# Reading a Binder Against IraP, One Replacement at a Time

Let's start with Phe63 of the target. It sits in a loop, and it is the only aromatic residue the target offers at this site. Around it are helices carrying greasy residues such as Leu74, polar ones such as Ser58, and charged ones such as Asp70 and Lys11.

The target is the anti-adapter protein IraP from Yersiniaceae, a small protein that keeps the stress factor RpoS from being degraded. Our binder is a 65-residue minibinder with two helices joined by a loop. Nothing you'll hear has been checked at the bench: the structures and the effects are all computed predictions.

Target sequence: MKNLVADVLIKMSKIEVETKDLTAQVEAQSLVLAALILTVDRALAENVSQTINQAIVSAETDFEGIVSSDVVLLRSHLNRLLTLPKLVKAKSE

Starting binder: SKQKKILFDVFIVLLSDAENAEKKYKEQIKDFEGIDKSEVSFLKSLVRRTKLVIYILKYLIKKFS

Predicted complex (target, then binder):
Amino acid sequence: MKNLVADVLIKMSKIEVETKDLTAQVEAQSLVLAALILTVDRALAENVSQTINQAIVSAETDFEGIVSSDVVLLRSHLNRLLTLPKLVKAKSE
Amino acid sequence: SKQKKILFDVFIVLLSDAENAEKKYKEQIKDFEGIDKSEVSFLKSLVRRTKLVIYILKYLIKKFS
């Protein structure tokens, strides 16, 4: 009996469901982030930004199993988001 | 302040989401173990990255508690 085709179709269905779920999560987080950026006090936003950087430095020292490519990827996305208030200000020229 | 409390609550929700994602990925590893090594390897990388995010969220929660 040939089960390989059924196994592939099940796996593809699971990947599709997972992708849709992750996409929805990212979309929801982006909406909440936009609302928070527009309403948060600038001093508090800077404190959060500094704390995230401190957490990453702490993880590079203390988190067992840390992989540098994971940190690089995370920092890339964080840098874009944490400079967002500066980008909005620069574009309003 | 009210904004600090809101951020703390957001970090709590995000931590719950990350922990649920880790659990889901670990269950999916079991589904593909012995079937597709490439998928298992990919899912393990997702668990690894999720654990890093959990670490950061716990750090934030501690600092903003």

In the starting model, binder helix 2 lies along Phe63 and its neighbors, while helix 1 runs past Lys11, Glu18, Gln29 and Leu44 of the target. Each variant is compared with the parent, meaning the best design so far. Try to guess each outcome before I give it.

## 1. Positions 36, 39 and 55

Consider aspartate 36 to serine, glutamate 39 to aspartate, and tyrosine 55 to methionine. Relative to the parent, the predicted affinity is lowered, so the parent stays.

Binder Tyr55, on helix 2, hydrogen-bonds to target Ser58 and packs against Ser58, Ala59 and Phe63. Methionine keeps only Ala59 and Phe63, perhaps because it lacks tyrosine's hydroxyl. Residue 36, in the loop, has no steady contact either way, and residue 39 trades a faint touch on Ile15 for one on Met12.

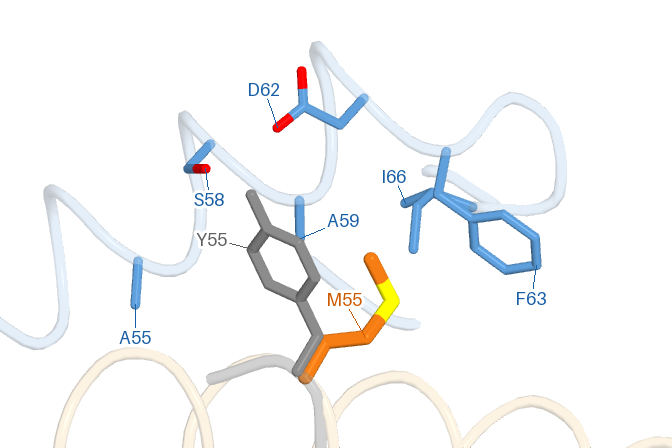
Close-up of tyrosine 55 to methionine, with the old side chain in gray, the new one in orange, and target residues Ala55, Ser58, Ala59, Asp62, Phe63 and Ile66 in blue. The close-ups each come from a single predicted structure, whose polar contacts are dashed; some don't hold up in repeat predictions, and the text doesn't count them.

## 2. Positions 32, 56 and 63

Next come phenylalanine 32 to alanine, isoleucine 56 to valine, and lysine 63 to tyrosine. Predicted binding strength for this variant seems lower than for the parent, which we keep.

Phe32, on helix 1, rests against target Lys11; alanine, probably too short to reach, has no steady contact. On helix 2, Val56 still meets Ala55 and Tyr63 still meets Thr51. Elsewhere, binder Phe64 loses Asn47 and Thr51, while Lys4 gains Leu44 and Leu52 gains Val71.

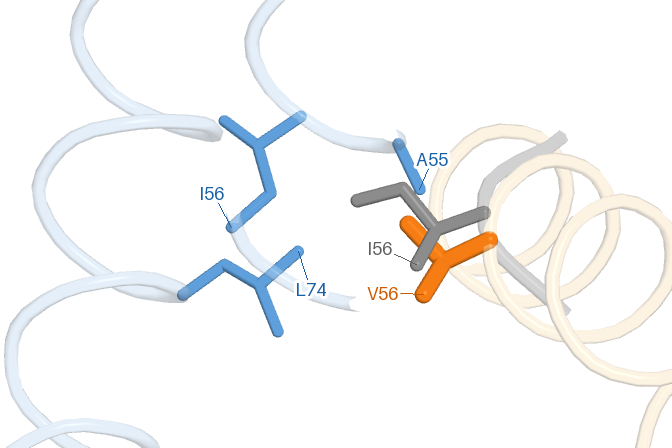
Close-up of isoleucine 56 to valine, with target residues Ala55, Ile56 and Leu74.

## 3. Positions 39, 52 and 55

Where glutamate 39 becomes arginine, leucine 52 phenylalanine, and tyrosine 55 valine, this binder's predicted affinity slips a long way. The parent is unchanged.

All three sit on helix 2. In the parent, Leu52 packs against Phe63, Asp70 and Leu74 of the target, Tyr55 makes its bond to Ser58, and Glu39 grazes Ile15. The model can't place the variant reliably, so we have no new contacts to read. One likely factor is that valine offers neither tyrosine's ring nor its hydroxyl.

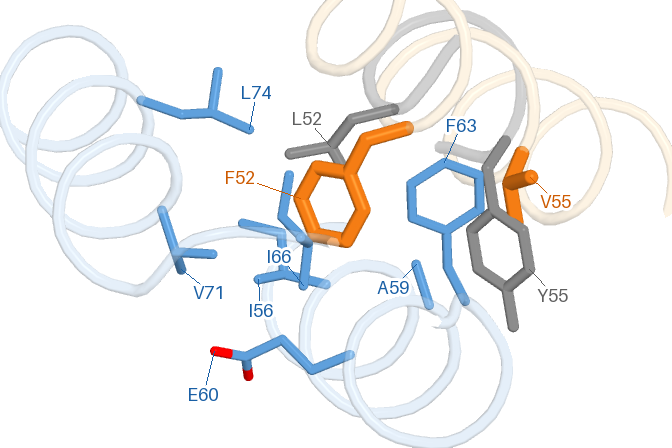
Close-up of leucine 52 to phenylalanine and tyrosine 55 to valine, with target residues Ile56, Ala59, Glu60, Phe63, Ile66, Val71 and Leu74.

## 4. Positions 11, 25 and 49

Now phenylalanine 11 to leucine, tyrosine 25 to phenylalanine, and arginine 49 to lysine. Probably, this leaves the binder binding the target about as tightly, and the parent is retained.

On helix 2, Lys49 still packs against target Asp70, plausibly because it keeps arginine's positive charge. On helix 1, Phe25 settles more firmly on Leu22, while Leu11 loses a faint touch on Val48. Gln3 gains packing on Asp41, but Leu7 lets go of Leu44, and Leu52 of Asp70 and Leu74.

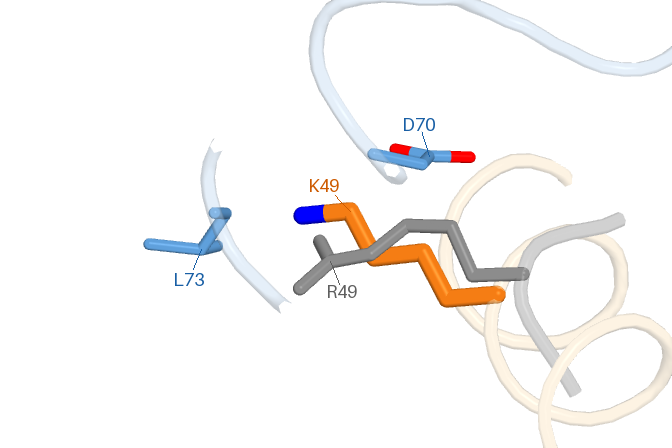
Close-up of arginine 49 to lysine, with target residues Asp70 and Leu73.

## 5. Positions 36, 52, 55 and 63

Take aspartate 36 to lysine, leucine 52 to methionine, tyrosine 55 to proline, and lysine 63 to serine. With these in place, the binder is predicted to underperform the parent by a wide margin, and none is carried forward.

Position 36 had no steady contact to lose. The other three, on helix 2, had plenty: Leu52 on Phe63, Asp70 and Leu74, Tyr55 on Ser58, Ala59 and Phe63, and Lys63 on Thr51. The variant's pose is too uncertain to show what replaces them. Proline inside a helix tends to disrupt it, which may contribute.

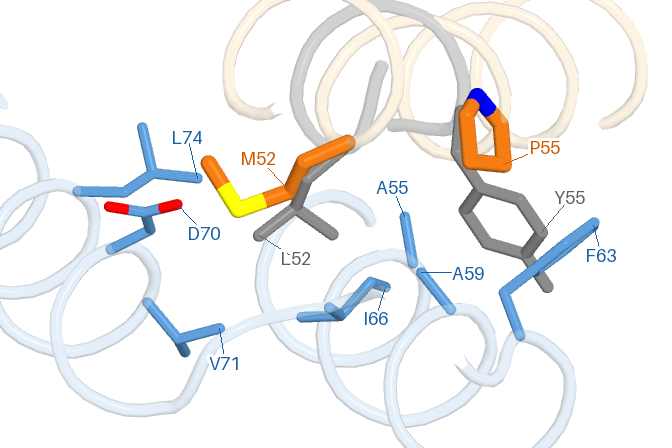
Close-up of leucine 52 to methionine and tyrosine 55 to proline, with target residues Ala55, Ala59, Phe63, Ile66, Asp70, Val71 and Leu74.

## 6. Positions 6, 49 and 52

Carrying isoleucine 6 to valine, arginine 49 to isoleucine, and leucine 52 to threonine, the binder is probably little different from the parent. We don't adopt the changes.

Residue 6, on helix 1, has no steady contact before or after. On helix 2, Ile49 stays on target Asp70 and adds Leu74, while Thr52 keeps Leu74 but exchanges Phe63 and Asp70 for Ile66. Val53 also reaches Leu74, as Gln3 loses Val40 and Phe64 loses Asn47. Perhaps the gains and losses roughly cancel.

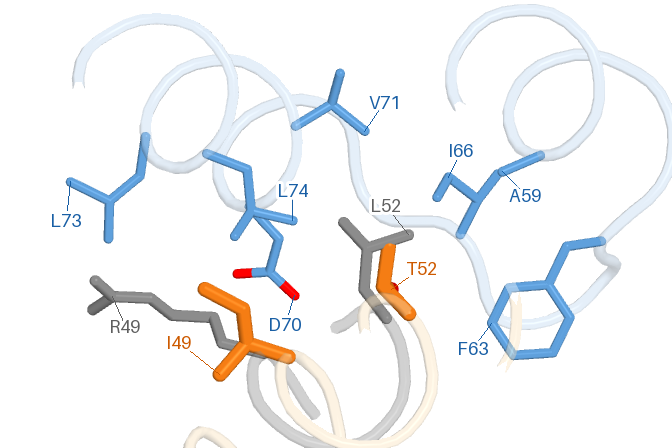
Close-up of leucine 52 to threonine and arginine 49 to isoleucine, with target residues Ala59, Phe63, Ile66, Asp70, Val71, Leu73 and Leu74.

## 7. Positions 14, 32 and 52

Consider leucine 14 to asparagine, phenylalanine 32 to glutamate, and leucine 52 to tyrosine. Relative to the parent, the modelled affinity is lowered; the parent holds its place.

On helix 1, Asn14 loses Gln29 and Glu32 loses Lys11. Opposite charge alone, it seems, does not secure a contact with that lysine. On helix 2, Tyr52 keeps Leu74 and gains Ala59, Ile66 and Val71, but leaves Phe63 and Asp70. New hydrogen bonds run from Ser45 to Asp70 and from Tyr55 to Asp62. Against that, Gln28 loses its bond to Glu18, Arg48 its packing on Val67, and Arg49 its contact with Asp70.

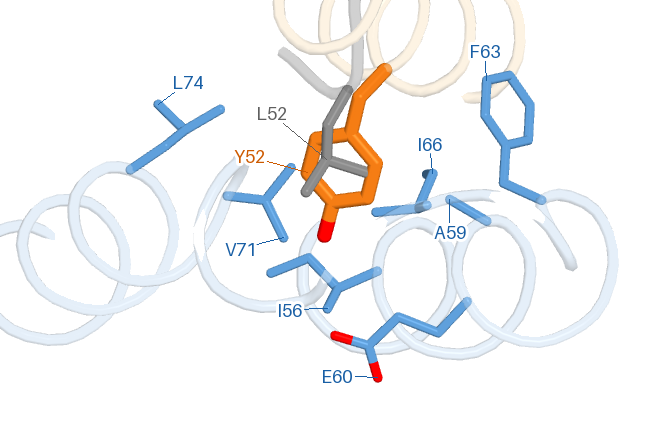
Close-up of leucine 52 to tyrosine, with target residues Ile56, Ala59, Glu60, Phe63, Ile66, Val71 and Leu74.

## 8. Positions 3, 55 and 59

Here we have glutamine 3 to histidine, tyrosine 55 to leucine, and tyrosine 59 to asparagine. Predicted binding strength seems far lower than for the parent, which remains our reference.

Gln3, near the start of helix 1, hydrogen-bonds to the target's backbone at Thr39 and Asp41 and packs on Val40. On helix 2, Tyr55 covers Ser58, Ala59 and Phe63, and Tyr59 covers Thr51, Gln54, Ala55 and Ser58. No dependable pose shows what survives. Losing two aromatic rings from one helix face may well matter.

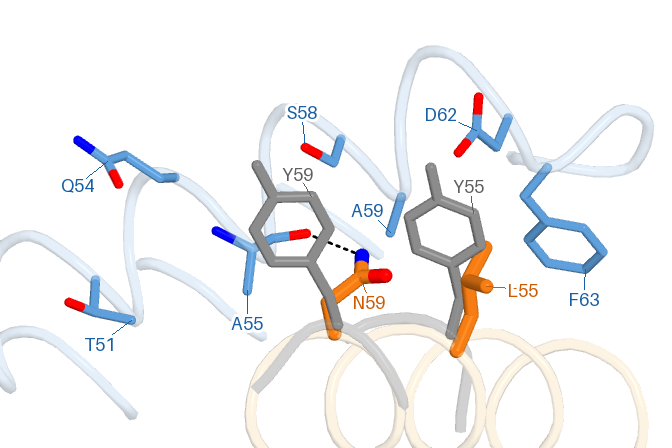
Close-up of tyrosine 55 to leucine and tyrosine 59 to asparagine, with target residues Thr51, Gln54, Ala55, Ser58, Ala59, Asp62 and Phe63.

## 9. Positions 20, 21 and 53

Where asparagine 20 becomes arginine, alanine 21 asparagine, and valine 53 glycine, this binder's predicted affinity climbs. All three replacements enter the new parent.

Positions 20 and 21, on helix 1, start without steady target contacts. Arg20 now lightly touches Gln25, and Asn21 hydrogen-bonds to it, which a polar side chain can do and alanine's cannot. That bond may help. Position 53, on helix 2, has no steady contact before or after, so the contacts say nothing about glycine's part.

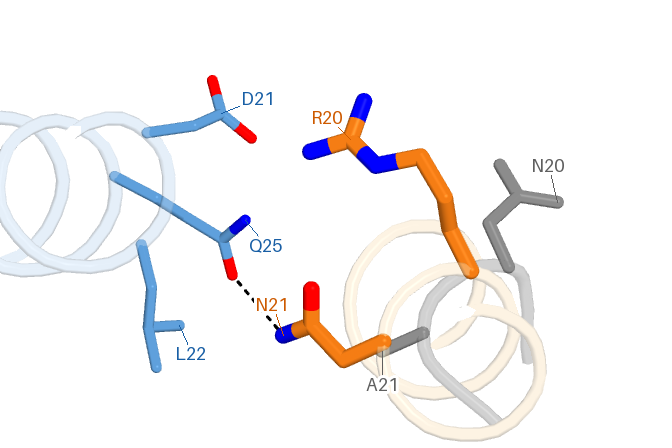
Close-up of alanine 21 to asparagine and asparagine 20 to arginine, with target residues Asp21, Leu22 and Gln25.

## 10. Positions 3, 14, 24 and 64

Now glutamine 3 to valine, leucine 14 to tyrosine, lysine 24 to asparagine, and phenylalanine 64 to alanine. Probably, this leaves the binder binding the target far less tightly, and the parent stands.

Three of these are on helix 1: Gln3 bonds to the backbone of Thr39 and Asp41, Leu14 packs on Gln29, and Lys24 forms a salt bridge with Asp21. Phe64, late in helix 2, covers Asn47, Val48 and Thr51. The new arrangement can't be read with confidence, but valine's side chain cannot replace glutamine's hydrogen bonds.

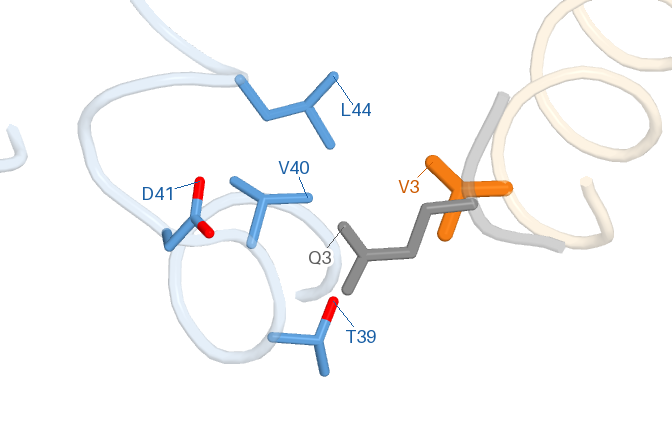
Close-up of glutamine 3 to valine, with target residues Thr39, Val40, Asp41 and Leu44.

## 11. Positions 3, 7, 17 and 52

The replacements are glutamine 3 to lysine, leucine 7 to tyrosine, aspartate 17 to serine, and leucine 52 to tryptophan. With them in place, the binder is predicted to underperform the parent badly, and we go back to that parent.

Besides Gln3's bonds, the parent has Leu7 on Leu44, Asp17 packed on Gln25 and bonded to Gln29, and Leu52 against Phe63 and Asp70. The variant's interface is not modelled clearly enough to compare. Tryptophan's bulk may be hard to fit where leucine sat.

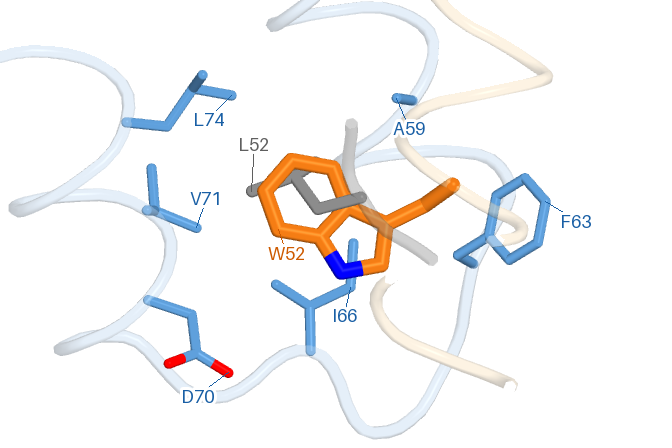
Close-up of leucine 52 to tryptophan, with target residues Ala59, Phe63, Ile66, Asp70, Val71 and Leu74.

## 12. Positions 14, 32 and 48

Carrying leucine 14 to histidine, phenylalanine 32 to arginine, and arginine 48 to lysine, the binder is probably a much weaker one than the parent. Nothing is carried forward.

His14 still packs on Gln29. Arg32 loses Lys11 and Ile15, and like charges repelling at Lys11 could be one reason. On helix 2, Lys48 gives up Val67 and the salt bridge to Asp70, merely grazing Phe63 and Gly65. Asp17 also loses Gln25 and Gln29, and Asp31 loses its backbone hydrogen bond to Lys11.

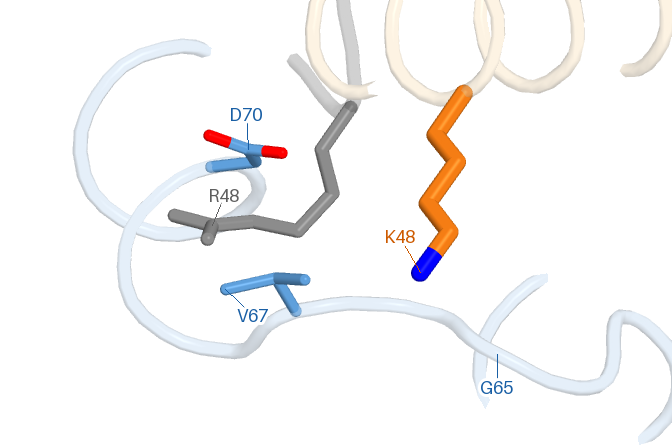
Close-up of arginine 48 to lysine, with target residues Gly65, Val67 and Asp70.

## 13. Positions 3, 32 and 59

Consider glutamine 3 to lysine, phenylalanine 32 to aspartate, and tyrosine 59 to glutamate. Relative to the parent, the predicted affinity is greatly lowered, so the parent survives.

At stake are Gln3's backbone bonds, Phe32's packing on Lys11 and Ile15, and Tyr59's contacts with Thr51, Gln54, Ala55 and Ser58. The model settles on no reliable replacement for them. Glutamate 59 brings a negative charge to neighbors that carry no positive one, a plausible handicap.

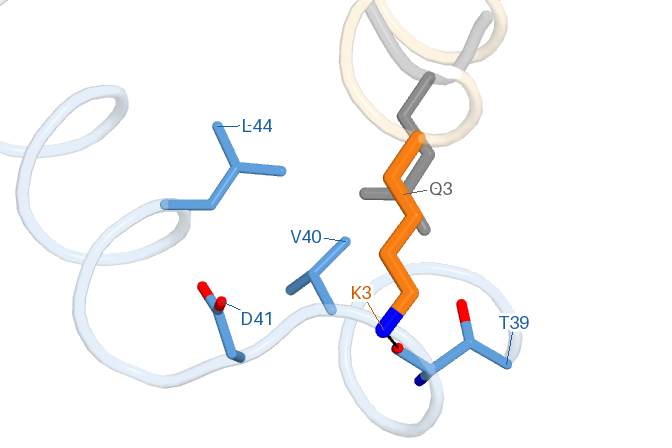
Close-up of glutamine 3 to lysine, with target residues Thr39, Val40, Asp41 and Leu44.

## 14. Positions 4, 25 and 37

Next are lysine 4 to arginine, tyrosine 25 to phenylalanine, and lysine 37 to proline. Predicted binding strength seems higher than for the parent, and all three replacements are kept.

On helix 1, Arg4 lightly touches Leu44, as lysine did, and now Asn47 too. Phe25 keeps a faint touch on Leu22. Residue 37, at the start of helix 2, has no steady contact either way. Such small shifts don't explain the gain, though proline is often well tolerated at the start of a helix.

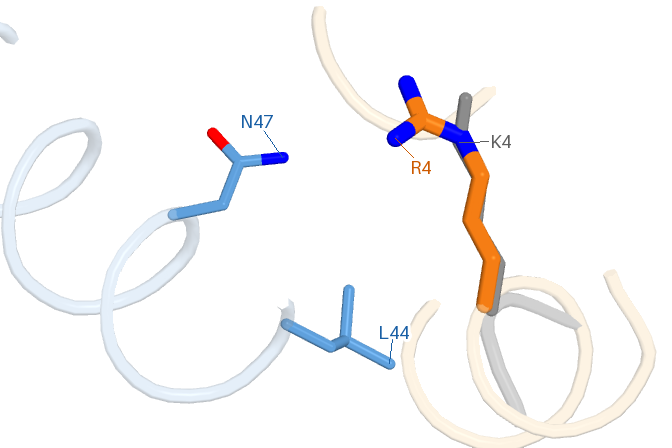
Close-up of lysine 4 to arginine, with target residues Leu44 and Asn47.

## 15. Positions 17, 31 and 48

Where aspartate 17 becomes tyrosine, aspartate 31 glutamate, and arginine 48 glutamate, this binder's predicted affinity slips severely. The parent is left alone.

On helix 1, Tyr17 keeps Gln25 but loses the hydrogen bond to Gln29. Glu31 loses the backbone bond to Lys11 and only brushes Lys11 and Lys14. On helix 2, Glu48 loses Val67 and Asp70; two negative charges would be expected to repel. Arg49 and Leu52 lose Asp70 as well.

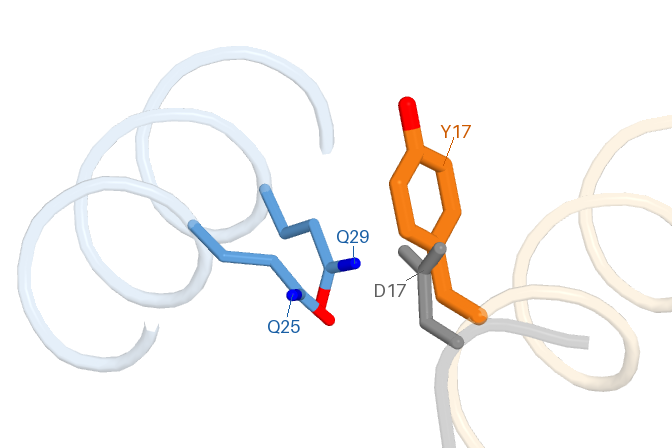
Close-up of aspartate 17 to tyrosine, with target residues Gln25 and Gln29.

## 16. Positions 27, 32, 39 and 56

Take glutamate 27 to asparagine, phenylalanine 32 to methionine, glutamate 39 to leucine, and isoleucine 56 to valine. Probably, this leaves the binder binding the target more tightly, and all four are adopted.

Met32 keeps Lys11 and Ile15 and adds Met12, as a long, nonpolar side chain plausibly can. Leu39 only grazes Ile15, as glutamate did. Val56 keeps Ala55 but drops Ile56, and residue 27 has no steady contact. Phe25 now packs on Leu22, Ile35 on Val8, and Leu52 on Val71.

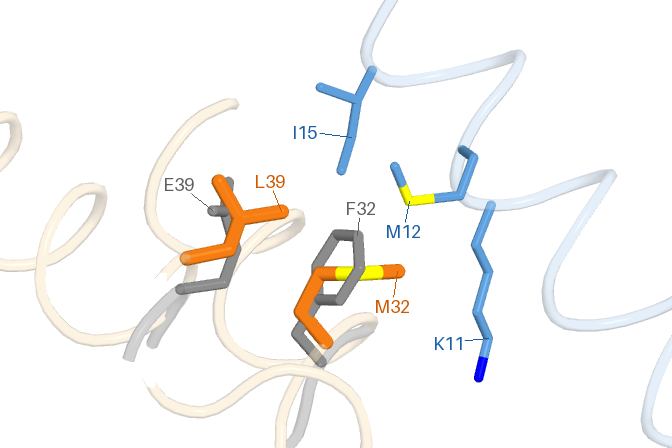
Close-up of phenylalanine 32 to methionine and glutamate 39 to leucine, with target residues Lys11, Met12 and Ile15.

## The design we end with

This last variant is the best of the series, predicted to bind far more strongly than the starting design, with a confidently modelled interface.

Final binder: SKQRKILFDVFIVLLSDAERNEKKFKNQIKDMEGIDPSLVSFLKSLVRRTKLGIYVLKYLIKKFS

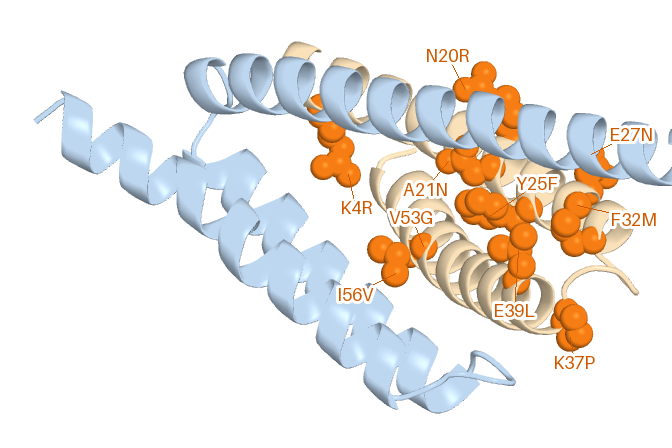
The whole final complex, with the target in pale blue, the binder in pale orange, and side chains that differ from the start as orange spheres.

## What this target wants from a binder

On helix 2, the predictions favor tyrosine at 55 and 59, where an aromatic ring meets Ser58 and its neighbors. Every variant that replaced either one fared worse, though always alongside other changes. Leucine suits 52, beside Phe63; threonine came out about level in its group, while groups with phenylalanine, methionine, tyrosine or tryptophan did worse. Arginine is favored at 48, opposite Asp70. Position 49 looks more forgiving, since groups with lysine or isoleucine held level.

On helix 1, keep glutamine at 3 for the target's backbone, and aspartate at 17 near Gln25 and Gln29. Position 32 appears to want a long, nonpolar side chain beside Lys11 and Ile15: the group with methionine gained, while those with alanine or a charged residue lost. Asparagine at 21 offers a useful hydrogen bond to Gln25, and in the final model Arg20 and Lys24 both pair with Asp21.

What to avoid, then, is negative charge facing Asp70, charge at position 32, and the loss of the tyrosines on helix 2. Because the replacements always came in groups, treat each of these as a strong hint, not an isolated effect.